# A nanobody against a Crp-type helix-turn-helix domain

A glutamine near the end of a helix marks the site studied here, on an HTH Crp-type domain-containing protein from Scardovia inopinata. A glutamate follows it, and a short turn then leads into a strand bearing isoleucine, lysine and leucine. Every structure and outcome below comes from computational prediction, and no binding has been tested in the laboratory.

Target sequence: MPKVEDRLTAFFTDLANKNQSSRVHLPISLSELASYLGTSPETLSRQMTLAAQEGRIIKLGRGNYQVKR

Starting nanobody: QVQLVESGGGLVQAGGSLRLSCAASGLTSSIIVTGWFRQAPGKEREFVAAITNRDRINYADSVKGRFTISRDNSKNTQYLQMNSLKPEDTAVYYCAADVYDPGDDDPGFVYWGQGTQVTVSS

This is the structural model for those sequences.
Amino acid sequence: MPKVEDRLTAFFTDLANKNQSSRVHLPISLSELASYLGTSPETLSRQMTLAAQEGRIIKLGRGNYQVKR
Amino acid sequence: QVQLVESGGGLVQAGGSLRLSCAASGLTSSIIVTGWFRQAPGKEREFVAAITNRDRINYADSVKGRFTISRDNSKNTQYLQMNSLKPEDTAVYYCAADVYDPGDDDPGFVYWGQGTQVTVSS
């Protein structure tokens, strides 16, 4: 089973691909995303912070993100 | 609390170069991402470049290959080297920082400099 980190990365990558853009808007709440990825909101929060530190996403605010690749 | 101060803006001819600096002070160890946004009159503020506390870098497509972001941790300062400048790069450039905040879902960049004007003439 892929780690939460990998499922989160795949989610944002797929969203960017569907939008044909590195800039994306998250279409659901973070609590809904946590449920979708099969994790807790607390774990998702930590994984989002790690993704930002690793440059996989840039948090633009108000549900908007820049996705690496 | 973090304070950010930009410098290095100015007037330059198309094809020229400028180097922007952003000096950070205060609780700088909390910064996880620092970077640049720009806003031209009548336009939305747009992302330009960012560097993370793990030295990962991201550029907007419009500047990739022309701009380079870097950081000197010993001076709590990050830099934006802007080469091959075009009139379209004319904007106020803002330094910004995202900080570690456990339990806060997604505020994005919460600390901002006052901005420095970059004007590229033809």
């Amino acid at each position: 089973m892929p780690k939460v980190e990998d499922r989160l990365t795949a989610f944002f990558t797929d969203l960017a691909n569907k939008n044909q853009s590195s800039r994306v808007h998250l279409p659901i709440s973070l609590s809904e995303l946590a449920s979708y990825l099969g994790t807790s909101p607390e774990t998702l929060s930590r994984q989002m912070t790690l993704a930002a530190q690793e440059g996989r996403i840039i948090k633009l605010g108000r549900g908007n993100y820049q996705v690496k690749r | 609390q973090v304070q950010l101060v930009e410098s290095g803006g100015g007037l330059v001819q198309a094809g020229g170069s400028l180097r922007l600096s952003c000096a950070a002070s205060g609780l700088t160890s909390s910064i996880i991402v620092t970077g640049w946004f720009r806003q031209a009159p009548g336009k939305e503020r747009e992302f330009v470049a960012a560097i993370t506390n793990r030295d990962r870098i991201n550029y907007a497509d419009s500047v990739k290959g022309r701009f380079t972001i870097s950081r000197d941790n010993s001076k709590n300062t990050q830099y934006l080297q802007m080469n091959s400048l075009k009139p379209e790069d004319t904007a106020v450039y803002y330094c910004a920082a995202d900080v570690y905040d456990p339990g806060d879902d997604d505020p994005g960049f919460v600390y901002w400099g006052q901005g420095t004007q970059v004007t590229v003439s033809s």

Both chains are numbered sequentially, without an antibody numbering scheme. At the start, the binder's Ile32, Thr52 and Arg54 surround that glutamine, target Gln53, while its Arg54 and Arg56 pair with target Glu54. Framework Phe37 and Phe47, with Phe109 of CDR3, cover the target strand from Ile58 to Leu60. Each round makes replacements in the current lead, the best design so far, and is judged against it.

## CDR2 and the end of the helix

The first replacement is T52W, in CDR2, where the threonine rests against target Gln53 and hydrogen-bonds to its backbone. The change is predicted to be very harmful, and no reliable binding arrangement emerges. Tryptophan is probably too large for this spot, and it lacks the hydroxyl that suits a close approach to the backbone.

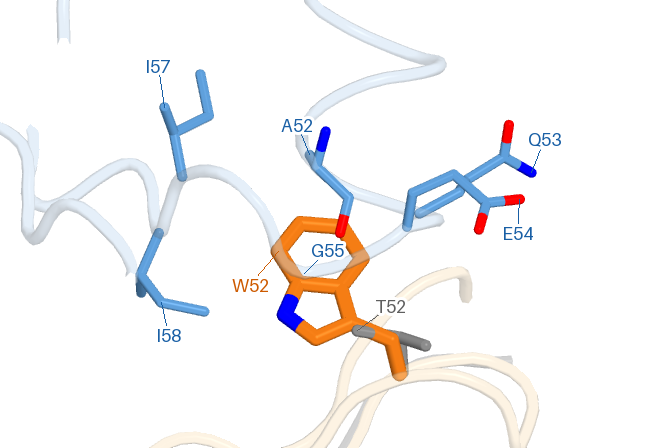
T52W laid onto the earlier pose near target Ala52, Gln53 and Glu54, with the old side chain gray, the new one orange and target residues blue. Each close-up shows one of several predicted models, with close polar atoms joined by dashes; a bond that most other predictions lack is treated as absent in the text.

The next round combines R54T in CDR2 with D106S in CDR3. Arg54 lies against target Gln53 and forms a salt bridge with Glu54, while Asp106 touches target Lys59 and hydrogen-bonds to Tyr65. Together they are predicted to be severely harmful. The binder's placement becomes uncertain, perhaps because two separate polar anchors are disturbed at once.

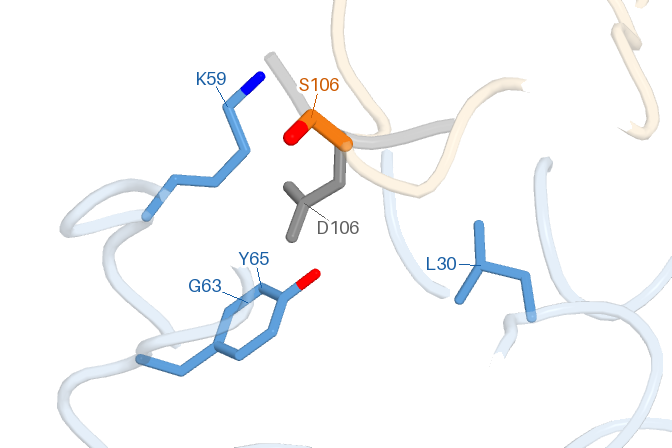
D106S beside target Leu30, Lys59 and Tyr65.

V33R and N53H alter a CDR1 valine that sits against target Ala52 and a CDR2 asparagine that only grazes target Gln53. Again the pair is predicted to be very harmful, and the complex cannot be modelled with confidence. A long, charged arginine may fit poorly against alanine, although the histidine could share the blame.

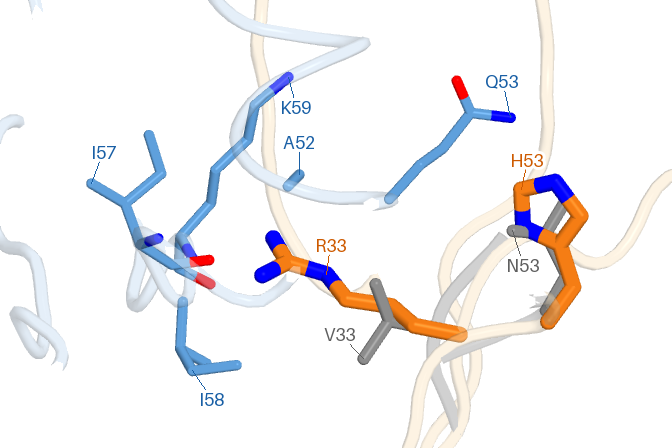
V33R and N53H laid onto the earlier pose near target Ala52, Gln53 and Ile58.

T52S trims the threonine at the target's Gln53 backbone, and N58H replaces a CDR2 asparagine lying against target Ile58. This combination is predicted to be harmless, with no clear gain, so it is not kept. Serine preserves the hydrogen bond, and histidine extends to target Gln66 and Lys68. A small hydroxyl side chain appears sufficient at position 52.

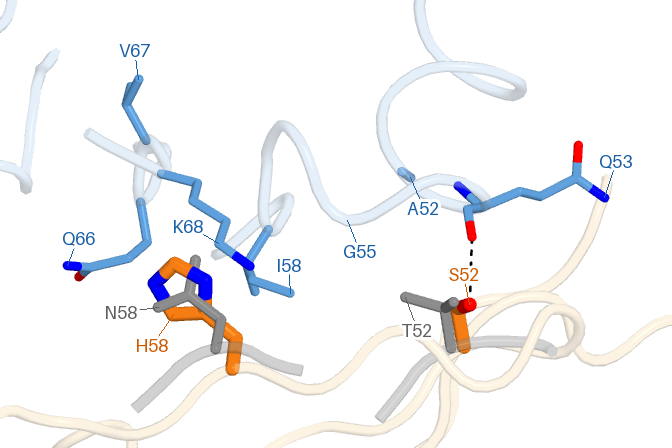
T52S and N58H among target Gln53, Ile58, Gln66 and Lys68.

## CDR3 and the edges of the site

Y59M changes a CDR2 tyrosine that brushes target Gln66, and D106N removes the charge beside target Lys59 and Tyr65. The predicted effect is neutral, and the starting design remains the current lead. Neither new residue holds a lasting contact, but binder Asp98 gains a salt bridge with target Lys59, which may compensate.

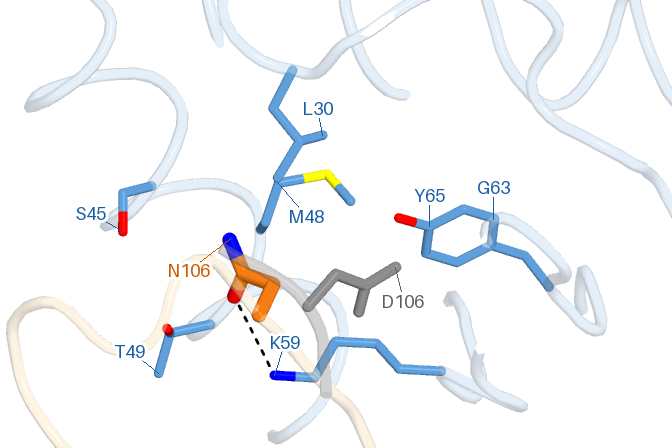
D106N near target Lys59, Gly63 and Tyr65.

D104Y replaces a CDR3 aspartate that has no consistent contact with the target. It is predicted to be helpful and enters the current lead. The tyrosine meets target Pro41 and Glu42, hydrogen-bonding to the latter, and the backbone of binder Gly103 bonds to target Ser45. The ring plausibly helps by reaching surface that the short aspartate leaves uncovered.

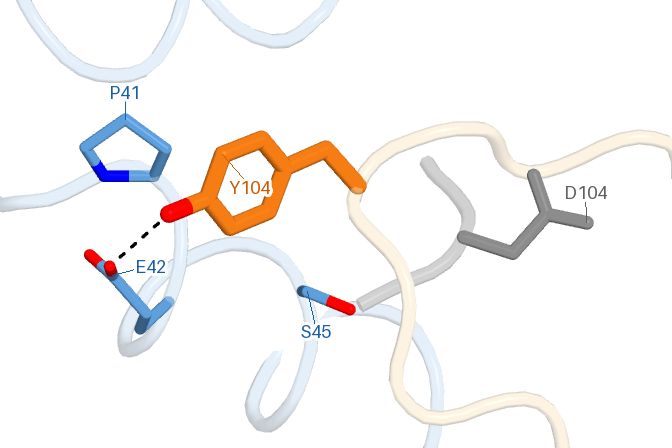
D104Y near target Pro41, Glu42 and Ser45, with the old binder laid onto the new pose.

T52L exchanges the hydroxyl at the target's Gln53 backbone for a hydrophobic branch, while G108W enlarges a CDR3 glycine just within reach of target Lys59. The result is predicted to be strongly harmful, with no dependable model of the complex. Either could be responsible, since leucine cannot make the side-chain hydrogen bond and tryptophan may crowd the loop.

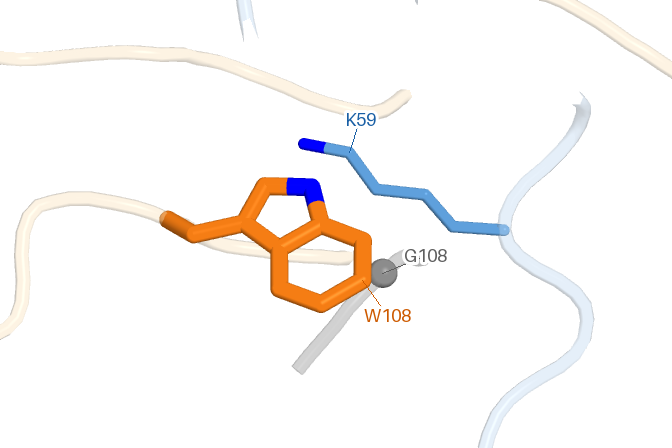
G108W laid onto the earlier pose beside target Lys59.

V33F places a ring where valine meets target Ala52, and D98Q neutralizes a CDR3 aspartate in faint contact with target Lys59. These replacements are predicted to be very harmful. The binder shifts, bringing Phe33 against target Ile58 and Gln98 against Lys59, while its Ile57, Asn58 and Gly103 lose contacts. The larger ring may force the move, but this round cannot separate the two changes.

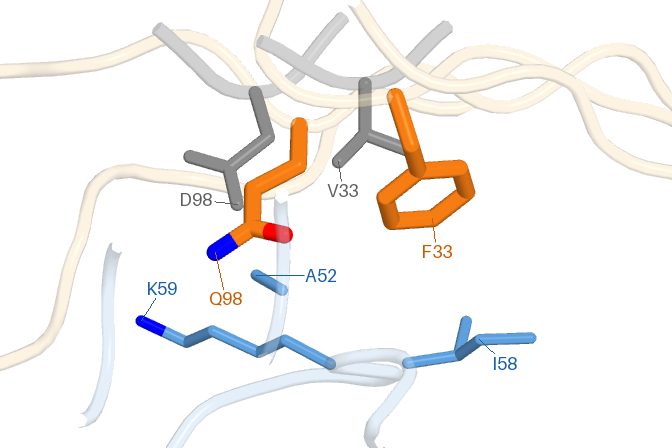
V33F and D98Q near target Ala52, Ile58 and Lys59.

## The strand around Ile58 and Lys59

In the current lead, binder Asn58 touches target Ile58 and hydrogen-bonds to the Gly55 backbone, while Pro107 of CDR3 skims target Gly61. Replacing them with N58V and P107D is predicted to be helpful, and both are carried forward. Valine nestles against target Gly55, Ile58 and Lys68, whereas Asp107 stays marginal. Binder Tyr104 also trades target Glu42 for Leu30. Better hydrophobic packing at position 58 is a plausible cause, though neither replacement is tested alone.

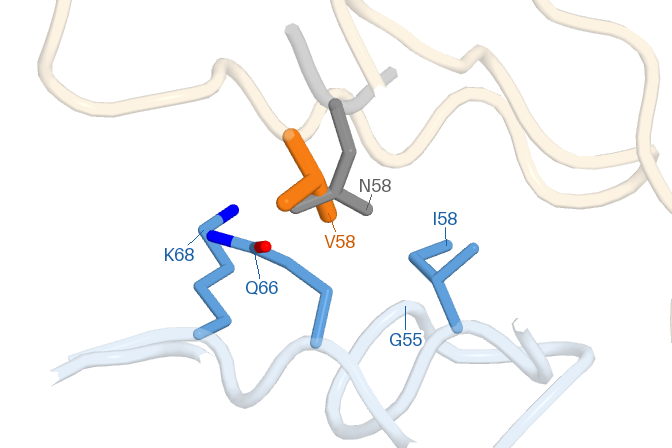
N58V beside target Gly55, Ile58, Gln66 and Lys68.

V58D puts a charge in place of the valine now lying against target Gly55, Ile58 and Lys68. It is predicted to be harmful, so valine stays. Aspartate still reaches Ile58 and Lys68 but loses Gly55, and it forms no salt bridge with the lysine. Holding a carboxylate against isoleucine probably costs more than the nearby positive charge repays.

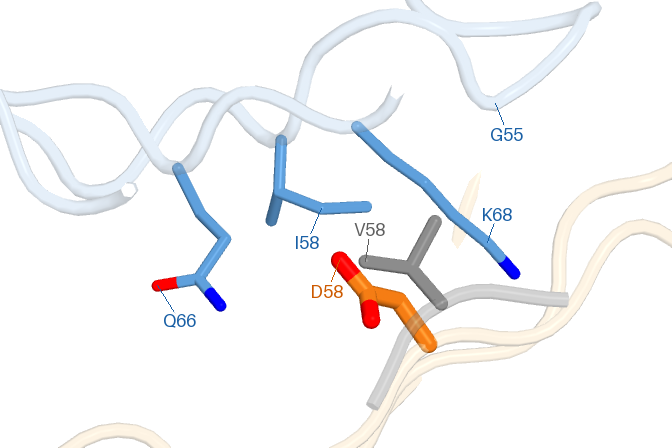
V58D beside target Gly55, Ile58 and Lys68.

D101T concerns a CDR3 aspartate with no regular partner on the target. The replacement is predicted to be harmless and is not adopted. Threonine finds no partner either, which suggests that this side chain contributes little to the interface.

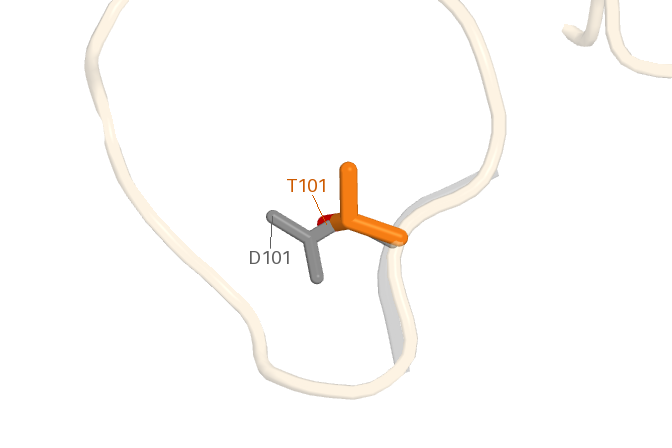
D101T, with no target residue close enough to be drawn.

The next round pairs D98Q with Y104D. Binder Asp98 now forms a salt bridge with target Lys59, and Tyr104 touches target Leu30, Ser45, Met48 and Lys59 while hydrogen-bonding to Tyr65. The pair is predicted to be helpful and becomes part of the current lead. Gln98 hydrogen-bonds to the backbone of Lys59, and the restored Asp104 makes no lasting contact. Binder Asn53 gains a bond to target Gln53, and binder Val33 meets Ala52. A better seat on the helix may outweigh the lost tyrosine contacts, but neither replacement can be credited separately.

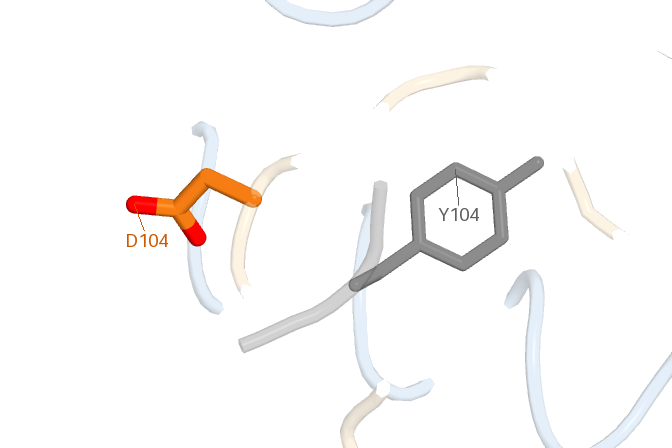
Y104D, with the old binder laid onto the new pose and no target residue close enough to be drawn.

V58Y enlarges the valine against target Gly55, Ile58 and Gln66, and F109Y adds a hydroxyl to the CDR3 ring resting on Ile58. Their joint effect is predicted to be very harmful, and they are discarded. The binder moves, with Tyr58 bonding to the target's Glu54 backbone and Tyr109 only brushing target Arg62. Both leave Ile58, and binder Phe47 leaves target Leu60, so disruption of the hydrophobic patch is the likely cost.

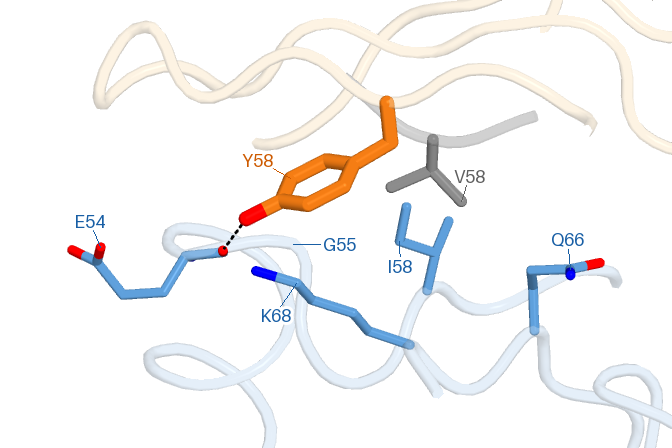
V58Y near target Glu54, Gly55, Ile58 and Lys68.

## The rim around Gln53 and Glu54

R54G removes the side chain that lies along target Gln53 and pairs with Glu54. This is predicted to be harmful, and the arginine stays. Glycine hardly reaches Gln53, the salt bridge disappears, and binder Asn53 and Tyr100 both lose hydrogen bonds to Gln53. Arginine may therefore help to position the glutamine as well as supplying a charge.

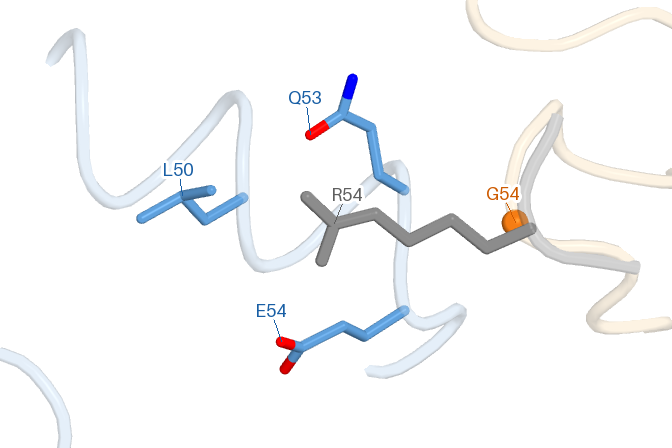
R54G near target Leu50, Gln53 and Glu54.

T52N offers an amide in place of the hydroxyl bonded to the target's Gln53 backbone. It too is predicted to be harmful and is set aside. Asparagine bonds to the backbones of both target Ala52 and Gln53, yet binder Ile32, Val33 and Asn53 lose their contacts with that helix. The extra bond seems to come at the expense of the surrounding fit.

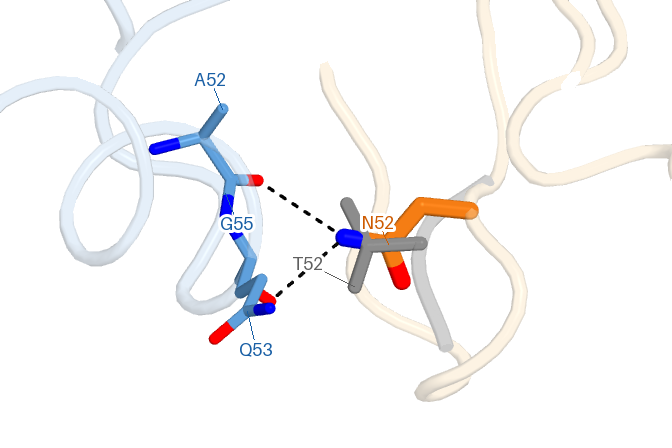
T52N beside target Ala52, Gln53 and Gly55.

N53H, now on its own, replaces the asparagine that hydrogen-bonds to target Gln53. The modelled outcome is harmful, leaving the current lead unchanged. Histidine touches the glutamine without bonding to it, and binder Tyr100 loses its bond as well. The ring probably cannot match the amide's geometry.

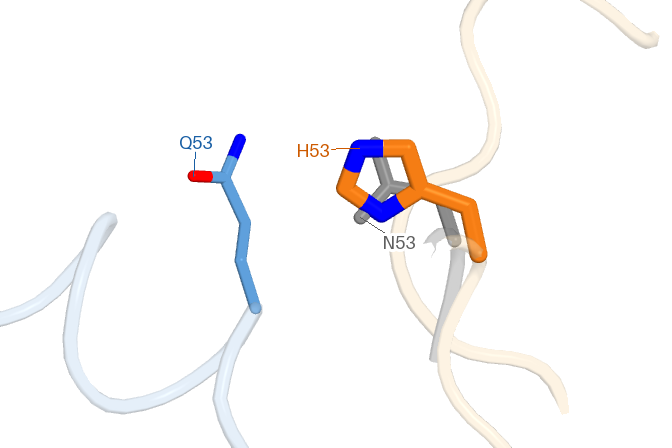
N53H beside target Gln53.

T52N returns with G108W, altering the threonine at the target's Gln53 backbone and the glycine at the edge of target Lys59. The combination is predicted to be severely harmful, and no trustworthy complex results. Because T52N alone does less damage, tryptophan appears to add a penalty, perhaps through its bulk or the loss of glycine's flexibility.

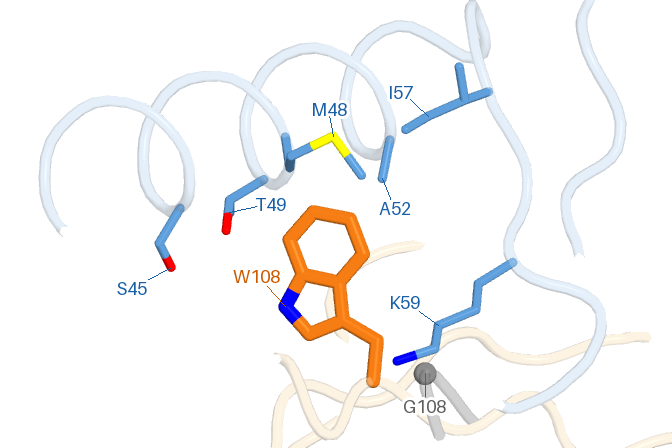
G108W near target Met48, Thr49, Ala52 and Lys59.

R56H changes the other CDR2 arginine that forms a salt bridge with target Glu54. It is predicted to be harmless but offers no advantage, and is not retained. Histidine keeps the contact without the salt bridge, possibly at little cost because binder Arg54 still pairs with the glutamate.

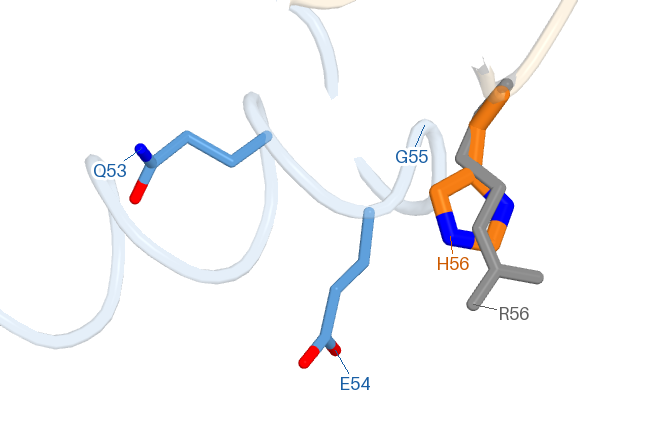
R56H near target Gln53, Glu54 and Gly55.

## What the target wants from a binder

The best design overall differs from the start by N58V, D98Q and P107D, with position 104 back to aspartate. Its interface is confidently modelled, and it is predicted to bind far better than the starting nanobody.

Final nanobody: QVQLVESGGGLVQAGGSLRLSCAASGLTSSIIVTGWFRQAPGKEREFVAAITNRDRIVYADSVKGRFTISRDNSKNTQYLQMNSLKPEDTAVYYCAAQVYDPGDDDDGFVYWGQGTQVTVSS

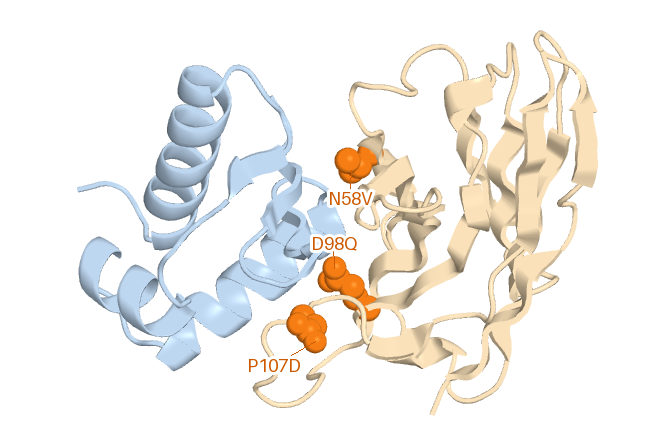
The final complex, with the target pale blue, the binder pale orange and side chains that differ from the start as orange spheres.

The predictions favor a close polar fit around target Gln53 and Glu54. Binder position 52 suits a small hydroxyl, threonine or probably serine, directed at the Gln53 backbone. Asn53 and Tyr100 supply further hydrogen bonds, and Arg54 covers the glutamine while pairing with Glu54. The charge at binder position 56 appears dispensable.

Along the target strand, the models favor hydrophobic cover, with binder Val58 and Phe109 at Ile58 and binder Phe37 and Phe47 at Leu60, although these last two are never varied. Binder Gln98 bonds to the target's Lys59 backbone, and binder Asp61 meets target Ser22 and Arg69 at the margin. The value of tyrosine at binder position 104 seems to depend on the rest of the design.

The predictions argue against larger side chains at binder position 52, histidine at 53, removal of Arg54 and a negative charge at 58. Bulk at 33 or 108 and tyrosines at 58 and 109 also look unfavorable, though that evidence comes from paired replacements.